Researcher: The target is a FeoA-like domain from a ferrous iron transporter protein of the Bacteroidota/Chlorobiota group: MRLSEAPSNVELLVCEIRTGKEGKRKLNNLGIRTDELLLKISEAKWGPILVKPLSNGNSKIAIGRGIANKIEVSYDG

The starting antibody Fv is: VH: QVQLVQSGAEVKKPGASVKVSCKASGYIDTKAYNSWVRQAPGQGLEWMGVILFGDVKKYAQKLQGRVTMTTDTSTSTAYMELRSLRSDDTAVYYCARTSSDDPEVWGQGTTVTVSS VL: DIQMTQSPSSLSASVGDRVTITCRASEDIEDLVSWYQQKPGKAPKLLIYAADNLQTGVPSRFSGSGSGTDFTLTISSLQPEDFATYYCQQYANWFTFGQGTKLEIK

Folding the sequences together gives this model.
Amino acid sequence: MRLSEAPSNVELLVCEIRTGKEGKRKLNNLGIRTDELLLKISEAKWGPILVKPLSNGNSKIAIGRGIANKIEVSYDG
Amino acid sequence: QVQLVQSGAEVKKPGASVKVSCKASGYIDTKAYNSWVRQAPGQGLEWMGVILFGDVKKYAQKLQGRVTMTTDTSTSTAYMELRSLRSDDTAVYYCARTSSDDPEVWGQGTTVTVSS
Amino acid sequence: DIQMTQSPSSLSASVGDRVTITCRASEDIEDLVSWYQQKPGKAPKLLIYAADNLQTGVPSRFSGSGSGTDFTLTISSLQPEDFATYYCQQYANWFTFGQGTKLEIK
């Protein structure tokens, strides 16, 4: 499912990043990588999304909803 | 219902700074974000920046280096400071709050006039 | 940066008319557009998000449509209180407003 549609406060596995090479590199530098976990902290009904990559445990990162739509995630249901 | 009340009008000289406050009169959902938007006389809306969850910020590129947005959760107040003012910074400055469940709320606006 | 181009820049209409305002994005933004209404001396008011989702409390005569690059705000039967300036806004990559469309009484 797309990160924009995923539940908040659930551990999400990053399955695929469809942003192109440069977008993927920027996300990787922020700790958002394929096969790594992140937490969706909160979001309004629309607009940007706040996440926390769990690989380094600390940093909150804001990403645009267009980018979040290109990140595929999964979680244990 | 949450209301946003902004500080009063300001008159400044070029090169000065201005700090506009935006106080929420009710409960603030920590899952919300606060935006700042300005509007020069007779012009359209210009997005200035956003602060998410009280600490993660993004500013419009043209304002990067001149603007600082902060929050004080103990007083439920957001702040926007614009430095090195120029005459083309004359505008009405709005704060807005967008949340997960509530309608988006805007402050009444703060007129900032920059004149020599 | 994503540019938002509104048209027309102004429009005259009568009470009861059907009005259409358009907005074009400089790149594909899916449905990530919102529409705002602003009356003179007042703060903007959110009408629509995600291209076609009506904000709570907005009258049903307002509707939105579009996806990709071309978006439309429609008012099906103008009321006296609808004379205002309308803005589109993209939120795919942070935020950008269109230049606005002023809707005036004929």

Where do they meet?

Modeller: Mainly at the target's Lys45-Trp46-Gly47-Pro48 loop, with both antibody chains surrounding Trp46. Heavy-chain CDR-H2 covers target strand residues Leu50 and Ala62, while the light chain reaches the helix at Arg65, Gly66 and Asn69. Numbering is sequential along each chain. All structures and binding effects here are computed, and none has been tested experimentally.

Researcher: Does heavy-chain S100G, in CDR-H3, weaken the hold on the target?

Modeller: No, the predicted hold is unaffected. Serine and glycine both only graze target Glu43, Ala44 and Lys45, so the hydroxyl seems dispensable. The starting design remains the parent, our best so far.

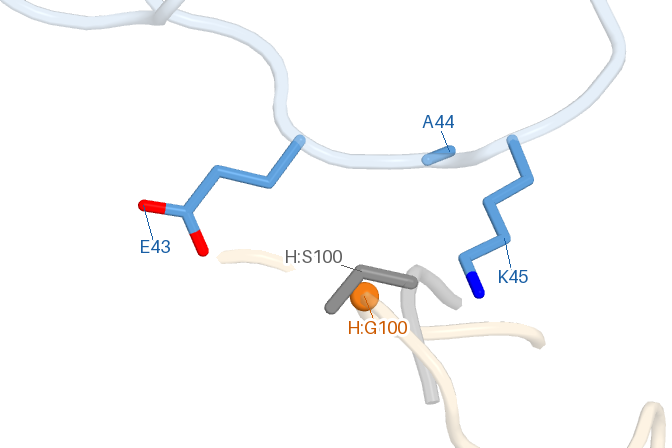
Heavy-chain S100G beside target Glu43, Ala44 and Lys45, with the old side chain gray, the new orange and target residues blue. Dashes in these pictures mark polar contacts in a single prediction; the discussion ignores those that don't recur across predictions.

Researcher: Do heavy-chain Y33F and light-chain W94F together tighten or loosen the complex?

Modeller: They tighten the modelled complex, and this variant becomes the parent. In CDR-H1, Phe33 gives up tyrosine's hydrogen bond to the target's Trp46 backbone but still lies against Ala44, Gly47 and Pro48. In CDR-L3, the smaller Phe94 keeps target Pro48 and Ala62 and adds Ile63. Plain phenyl rings may suit this nonpolar patch, though neither swap can be credited alone.

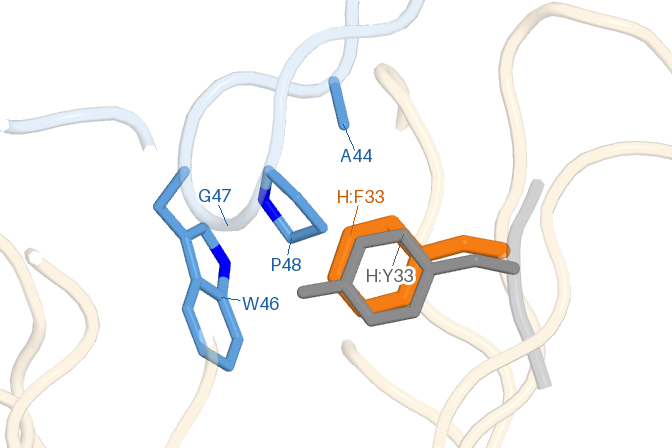
Heavy-chain Y33F with target Ala44, Trp46, Gly47 and Pro48.

Researcher: Could heavy-chain L52F boost affinity?

Modeller: Yes, it is predicted to, and it is carried forward. This CDR-H2 leucine touches target Pro48 and Leu50; phenylalanine also reaches Ala62. Heavy-chain Val50 and Val56 gain contacts with target Pro48 and Ile61, respectively. Fuller hydrophobic coverage apparently outweighs a lost salt bridge between heavy-chain Asp55 and target Lys60.

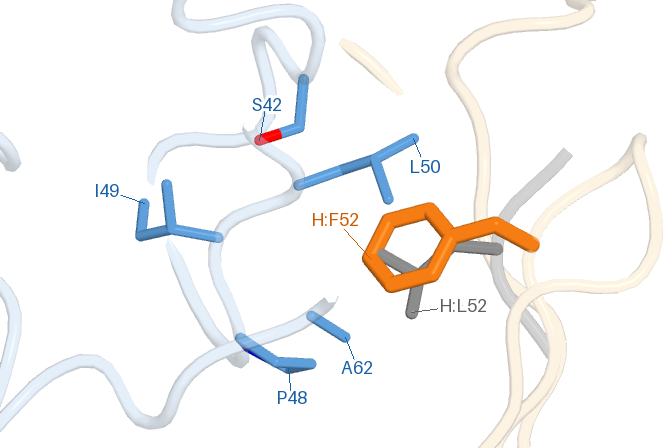
Heavy-chain L52F with target Ser42, Pro48, Ile49, Leu50 and Ala62.

Researcher: Does heavy-chain S99V reduce the hold?

Modeller: No, the computed hold is about the same, so the parent stays. This CDR-H3 serine just brushes target Ala44, and valine makes no lasting contact, leaving little to gain or lose.

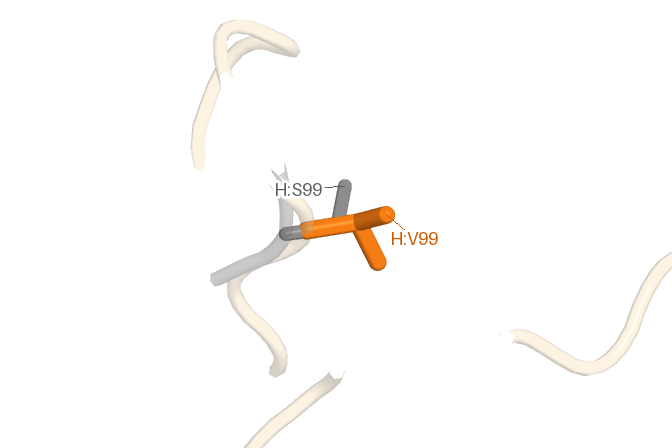
Heavy-chain S99V, with no target residue near enough to draw.

Researcher: Does heavy-chain F33N tighten or loosen the complex?

Modeller: It loosens the modelled complex and is dropped. The ring rests on target Ala44, Gly47 and Pro48, whereas asparagine scarcely reaches Ala44 and Pro48. Heavy-chain Val50 also loses target Pro48. A short polar amide probably cannot replace a broad face against this loop.

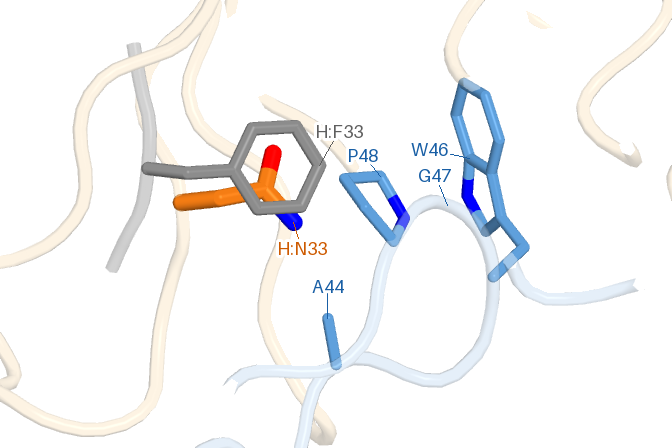
Heavy-chain F33N with target Ala44, Trp46, Gly47 and Pro48.

Researcher: Could heavy-chain S99A strengthen binding?

Modeller: No, predicted binding stays level, and serine remains. Alanine makes the same glancing contact with target Ala44, again suggesting a peripheral position.

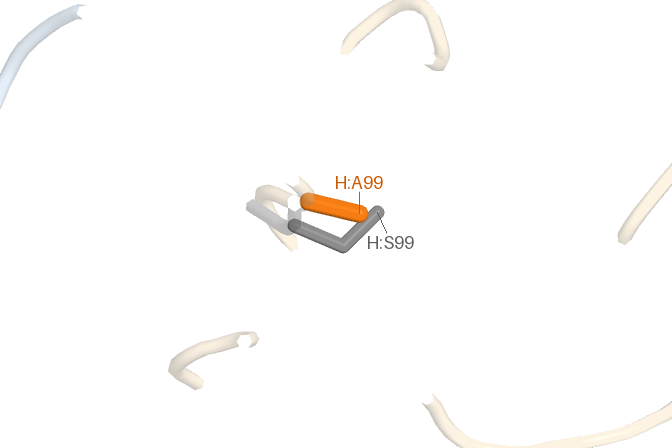
Heavy-chain S99A, with no target residue within drawing range.

Researcher: Do heavy-chain D101N and P103D, with light-chain L32M and A92S, weaken the hold?

Modeller: No, the predicted hold becomes firmer, and all four enter the parent. Neither CDR-H3 position touches the target steadily, before or after, but heavy-chain Asp102 between them now meets target Lys45 and hydrogen-bonds to its backbone, perhaps because the loop settles differently. In CDR-L1, flexible Met32 extends leucine's contact with target Arg65 to Gly66. Light-chain Ser92 keeps alanine's backbone hydrogen bonds to both. The gain belongs to the group.

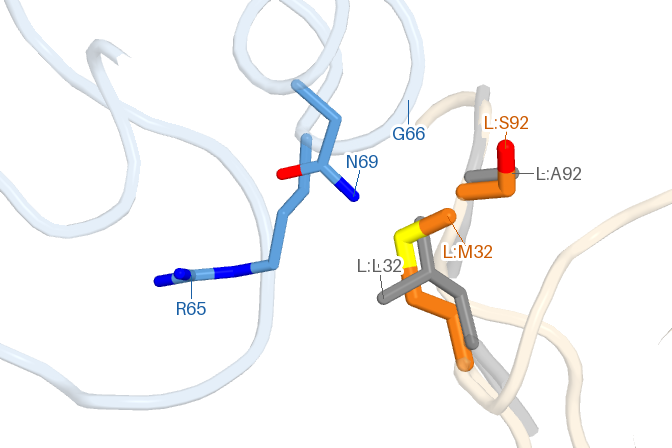
Light-chain A92S and L32M with target Arg65, Gly66 and Asn69.

Researcher: Do heavy-chain D102R and light-chain Q89F tighten or loosen the complex?

Modeller: They loosen it greatly in the model, so neither is kept. Heavy-chain Arg102 retains the hydrogen bond to target Lys45, but its packing moves to Trp46. In CDR-L3, Phe89 also presses on Trp46, where the parent's glutamine has no stable contact. Meanwhile light-chain Leu46 loses target Trp46, and heavy-chain Val50 loses target Pro48. The added bulk may crowd the tryptophan's pocket.

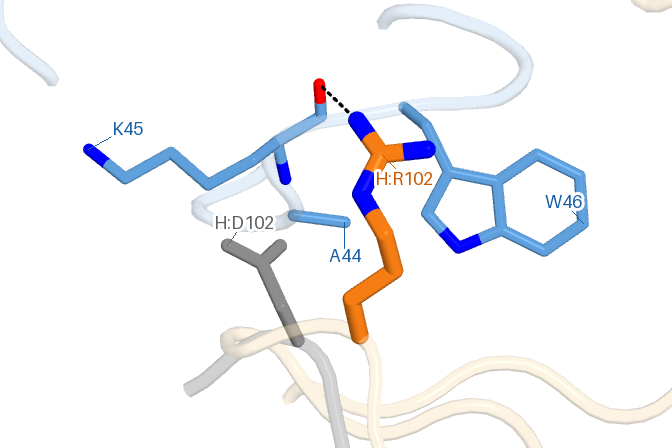
Heavy-chain D102R with target Ala44, Lys45 and Trp46.

Researcher: Could heavy-chain V56E with S99F raise affinity?

Modeller: No, it is expected to stay level, and the parent stands. Glu56 preserves valine's contacts with target Leu50, Lys60, Ile61 and Ala62 and adds a hydrogen bond to the Ala62 backbone, possibly offset by the cost of partly burying a charge. Phe99, despite its size, still only skims target Ala44.

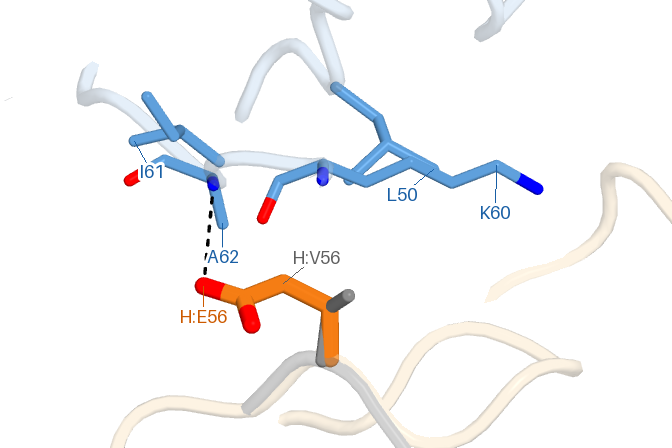
Heavy-chain V56E with target Leu50, Lys60, Ile61 and Ala62.

Researcher: Does heavy-chain S100K reduce the hold?

Modeller: No, the modelled hold is essentially unchanged, so we keep serine. In this parent it touches target Glu43, and lysine does likewise without forming a salt bridge. Opposite charges lying close together do not guarantee a gain.

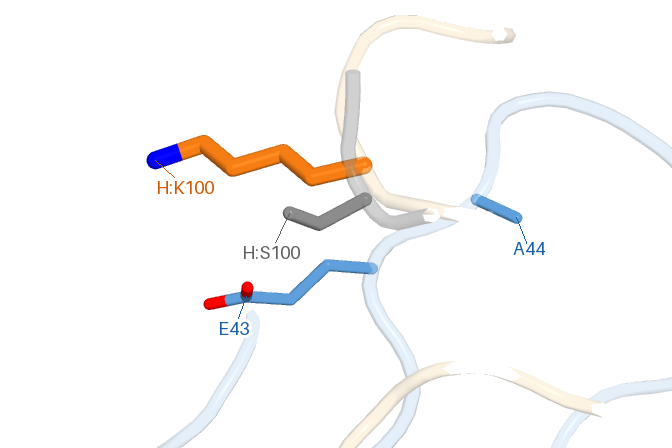
Heavy-chain S100K with target Glu43 and Ala44.

Researcher: Do heavy-chain F33Y and D102R tighten or loosen the complex?

Modeller: Neither; the modelled complex is about as tight, and the parent is retained. Tyr33 regains target Ala44 and the hydrogen bond to the Trp46 backbone. Arg102 lies against target Lys45 and Trp46 but loses aspartate's hydrogen bond. Since arginine is tolerated here, light-chain Q89F is the likelier cause of the earlier large loss, although tyrosine could be compensating.

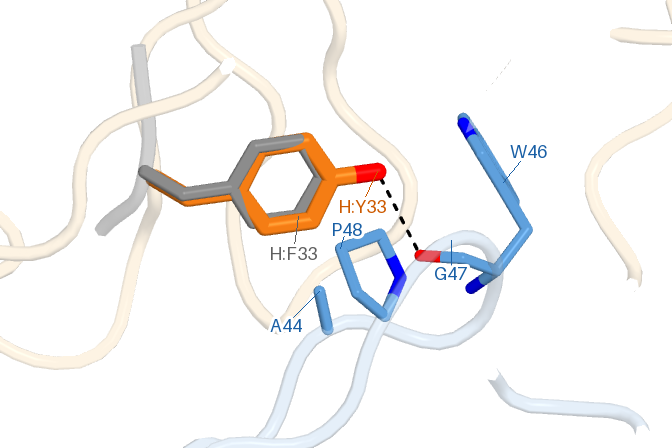
Heavy-chain F33Y with target Ala44, Trp46, Gly47 and Pro48.

Researcher: Could light-chain S92A boost binding?

Modeller: No, predicted binding holds steady, and serine stays. Both residues bond to target Arg65 and Gly66 backbone to backbone, which needs no hydroxyl. That suggests A92S contributed little to the four-swap gain.

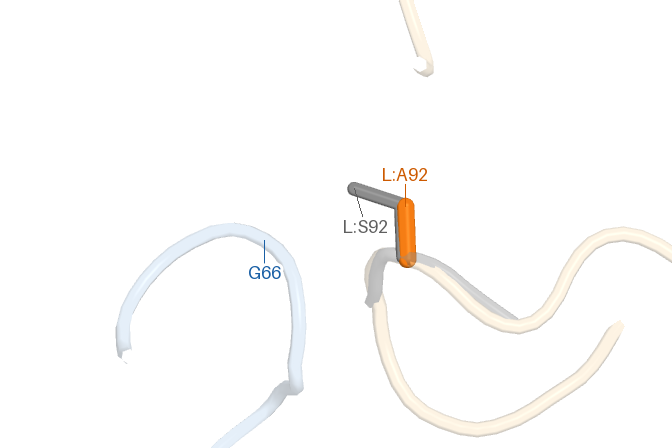
Light-chain S92A with target Gly66.

Researcher: Do heavy-chain F52H and light-chain Y91W weaken the hold?

Modeller: Yes, the predicted hold is reduced, and both are set aside. The smaller, more polar His52 keeps target Leu50 but loses Pro48 and Ala62, and heavy-chain Val50 also comes off Pro48. In CDR-L3, Trp91 keeps tyrosine's contacts with target Trp46, Gly47 and Arg65. The lost packing points toward histidine, but the swaps are not separated.

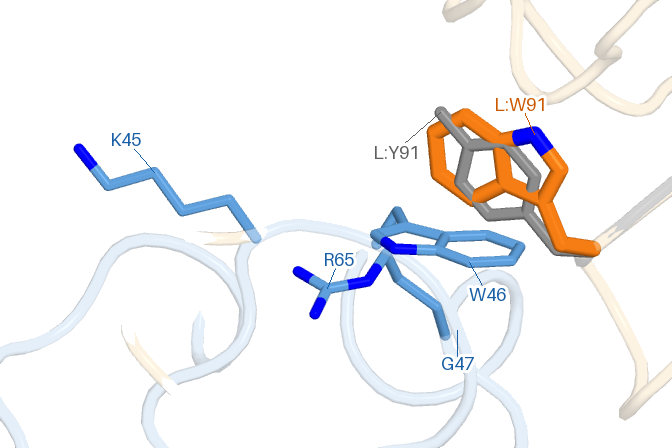
Light-chain Y91W with target Lys45, Trp46, Gly47 and Arg65.

Researcher: Do heavy-chain F33L, V56W and E104F, with light-chain Y91Q, tighten or loosen the complex?

Modeller: The modelled complex is much looser, so the parent is unchanged. On the heavy chain, Leu33 keeps target Pro48 but loses Gly47, Trp56 loses target Lys60, and Phe104 hardly meets the target Trp46 that glutamate lies against. Light-chain Gln91 keeps target Trp46 but gives up Gly47 and Arg65. Removing both rings from Gly47 plausibly matters, since glycine lets flat side chains approach the backbone closely, but any of the four could contribute.

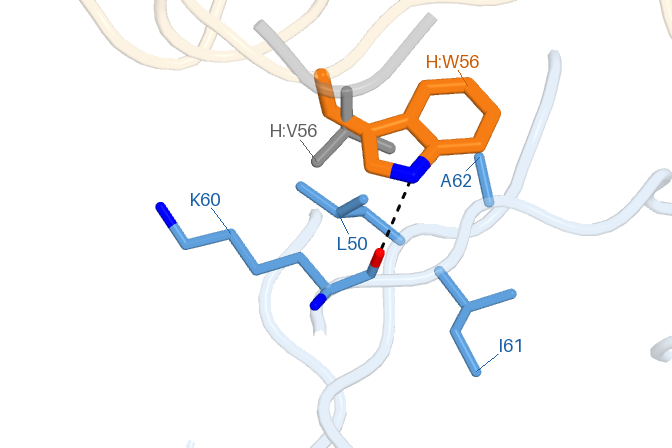
Heavy-chain V56W with target Leu50, Lys60, Ile61 and Ala62.

Researcher: Could heavy-chain V56R, T98F and S100R, with light-chain E30H, improve affinity?

Modeller: No, predicted affinity falls sharply, and none is adopted. Heavy-chain Arg56 loses target Ile61 and Ala62 while remaining beside the like-charged Lys60. Heavy-chain Phe98 meets target Trp46 as threonine does, possibly crowding it. Light-chain His30 forfeits glutamate's salt bridge to target Arg2 and hydrogen bond to Asn69. Heavy-chain Arg100 does form a salt bridge with target Glu43, but that does not rescue the combination.

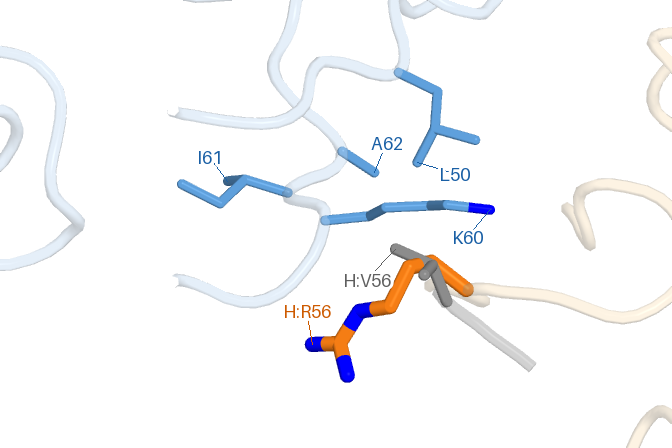
Heavy-chain V56R with target Leu50, Lys60, Ile61 and Ala62.

Researcher: Which design comes out best overall?

Modeller: The one with heavy-chain Y33F, L52F, D101N and P103D and light-chain L32M, A92S and W94F. It is predicted to bind far better than the start, with a confidently modelled interface.

Its sequence is: VH: QVQLVQSGAEVKKPGASVKVSCKASGYIDTKAFNSWVRQAPGQGLEWMGVIFFGDVKKYAQKLQGRVTMTTDTSTSTAYMELRSLRSDDTAVYYCARTSSNDDEVWGQGTTVTVSS VL: DIQMTQSPSSLSASVGDRVTITCRASEDIEDMVSWYQQKPGKAPKLLIYAADNLQTGVPSRFSGSGSGTDFTLTISSLQPEDFATYYCQQYSNFFTFGQGTKLEIK

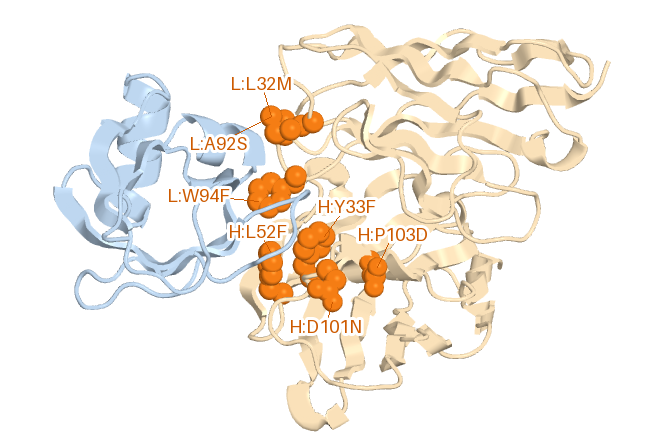
The final complex, with the target pale blue, the binder pale orange and side chains that differ from the start as orange spheres.

Researcher: What does this target want from a binder?

Modeller: The predictions favor aromatic coverage of the target's Trp46-Gly47-Pro48 loop and the neighboring strands: phenylalanine or tyrosine at heavy-chain 33, phenylalanine at heavy-chain 52 and light-chain 94 and 95, and tyrosine at light-chain 91. Heavy-chain 56 does well with a modest side chain that reaches target Ile61 and Ala62.

Around that core, the favored design pairs light-chain Glu30 with target Arg2 and Asn69, lays light-chain Met32 and the backbone at 92 against target Arg65 and Gly66, and bonds heavy-chain Asp102 to the target's Lys45 backbone. Heavy-chain 99 and 100 tolerate varied side chains without predicted gain.

The models argue against a small polar residue at heavy-chain 33. Less certainly, because those swaps come in groups, they also argue against histidine at heavy-chain 52, extra bulk beside target Trp46 at light-chain 89 or heavy-chain 98, tryptophan or arginine at heavy-chain 56, and losing the acid at light-chain 30.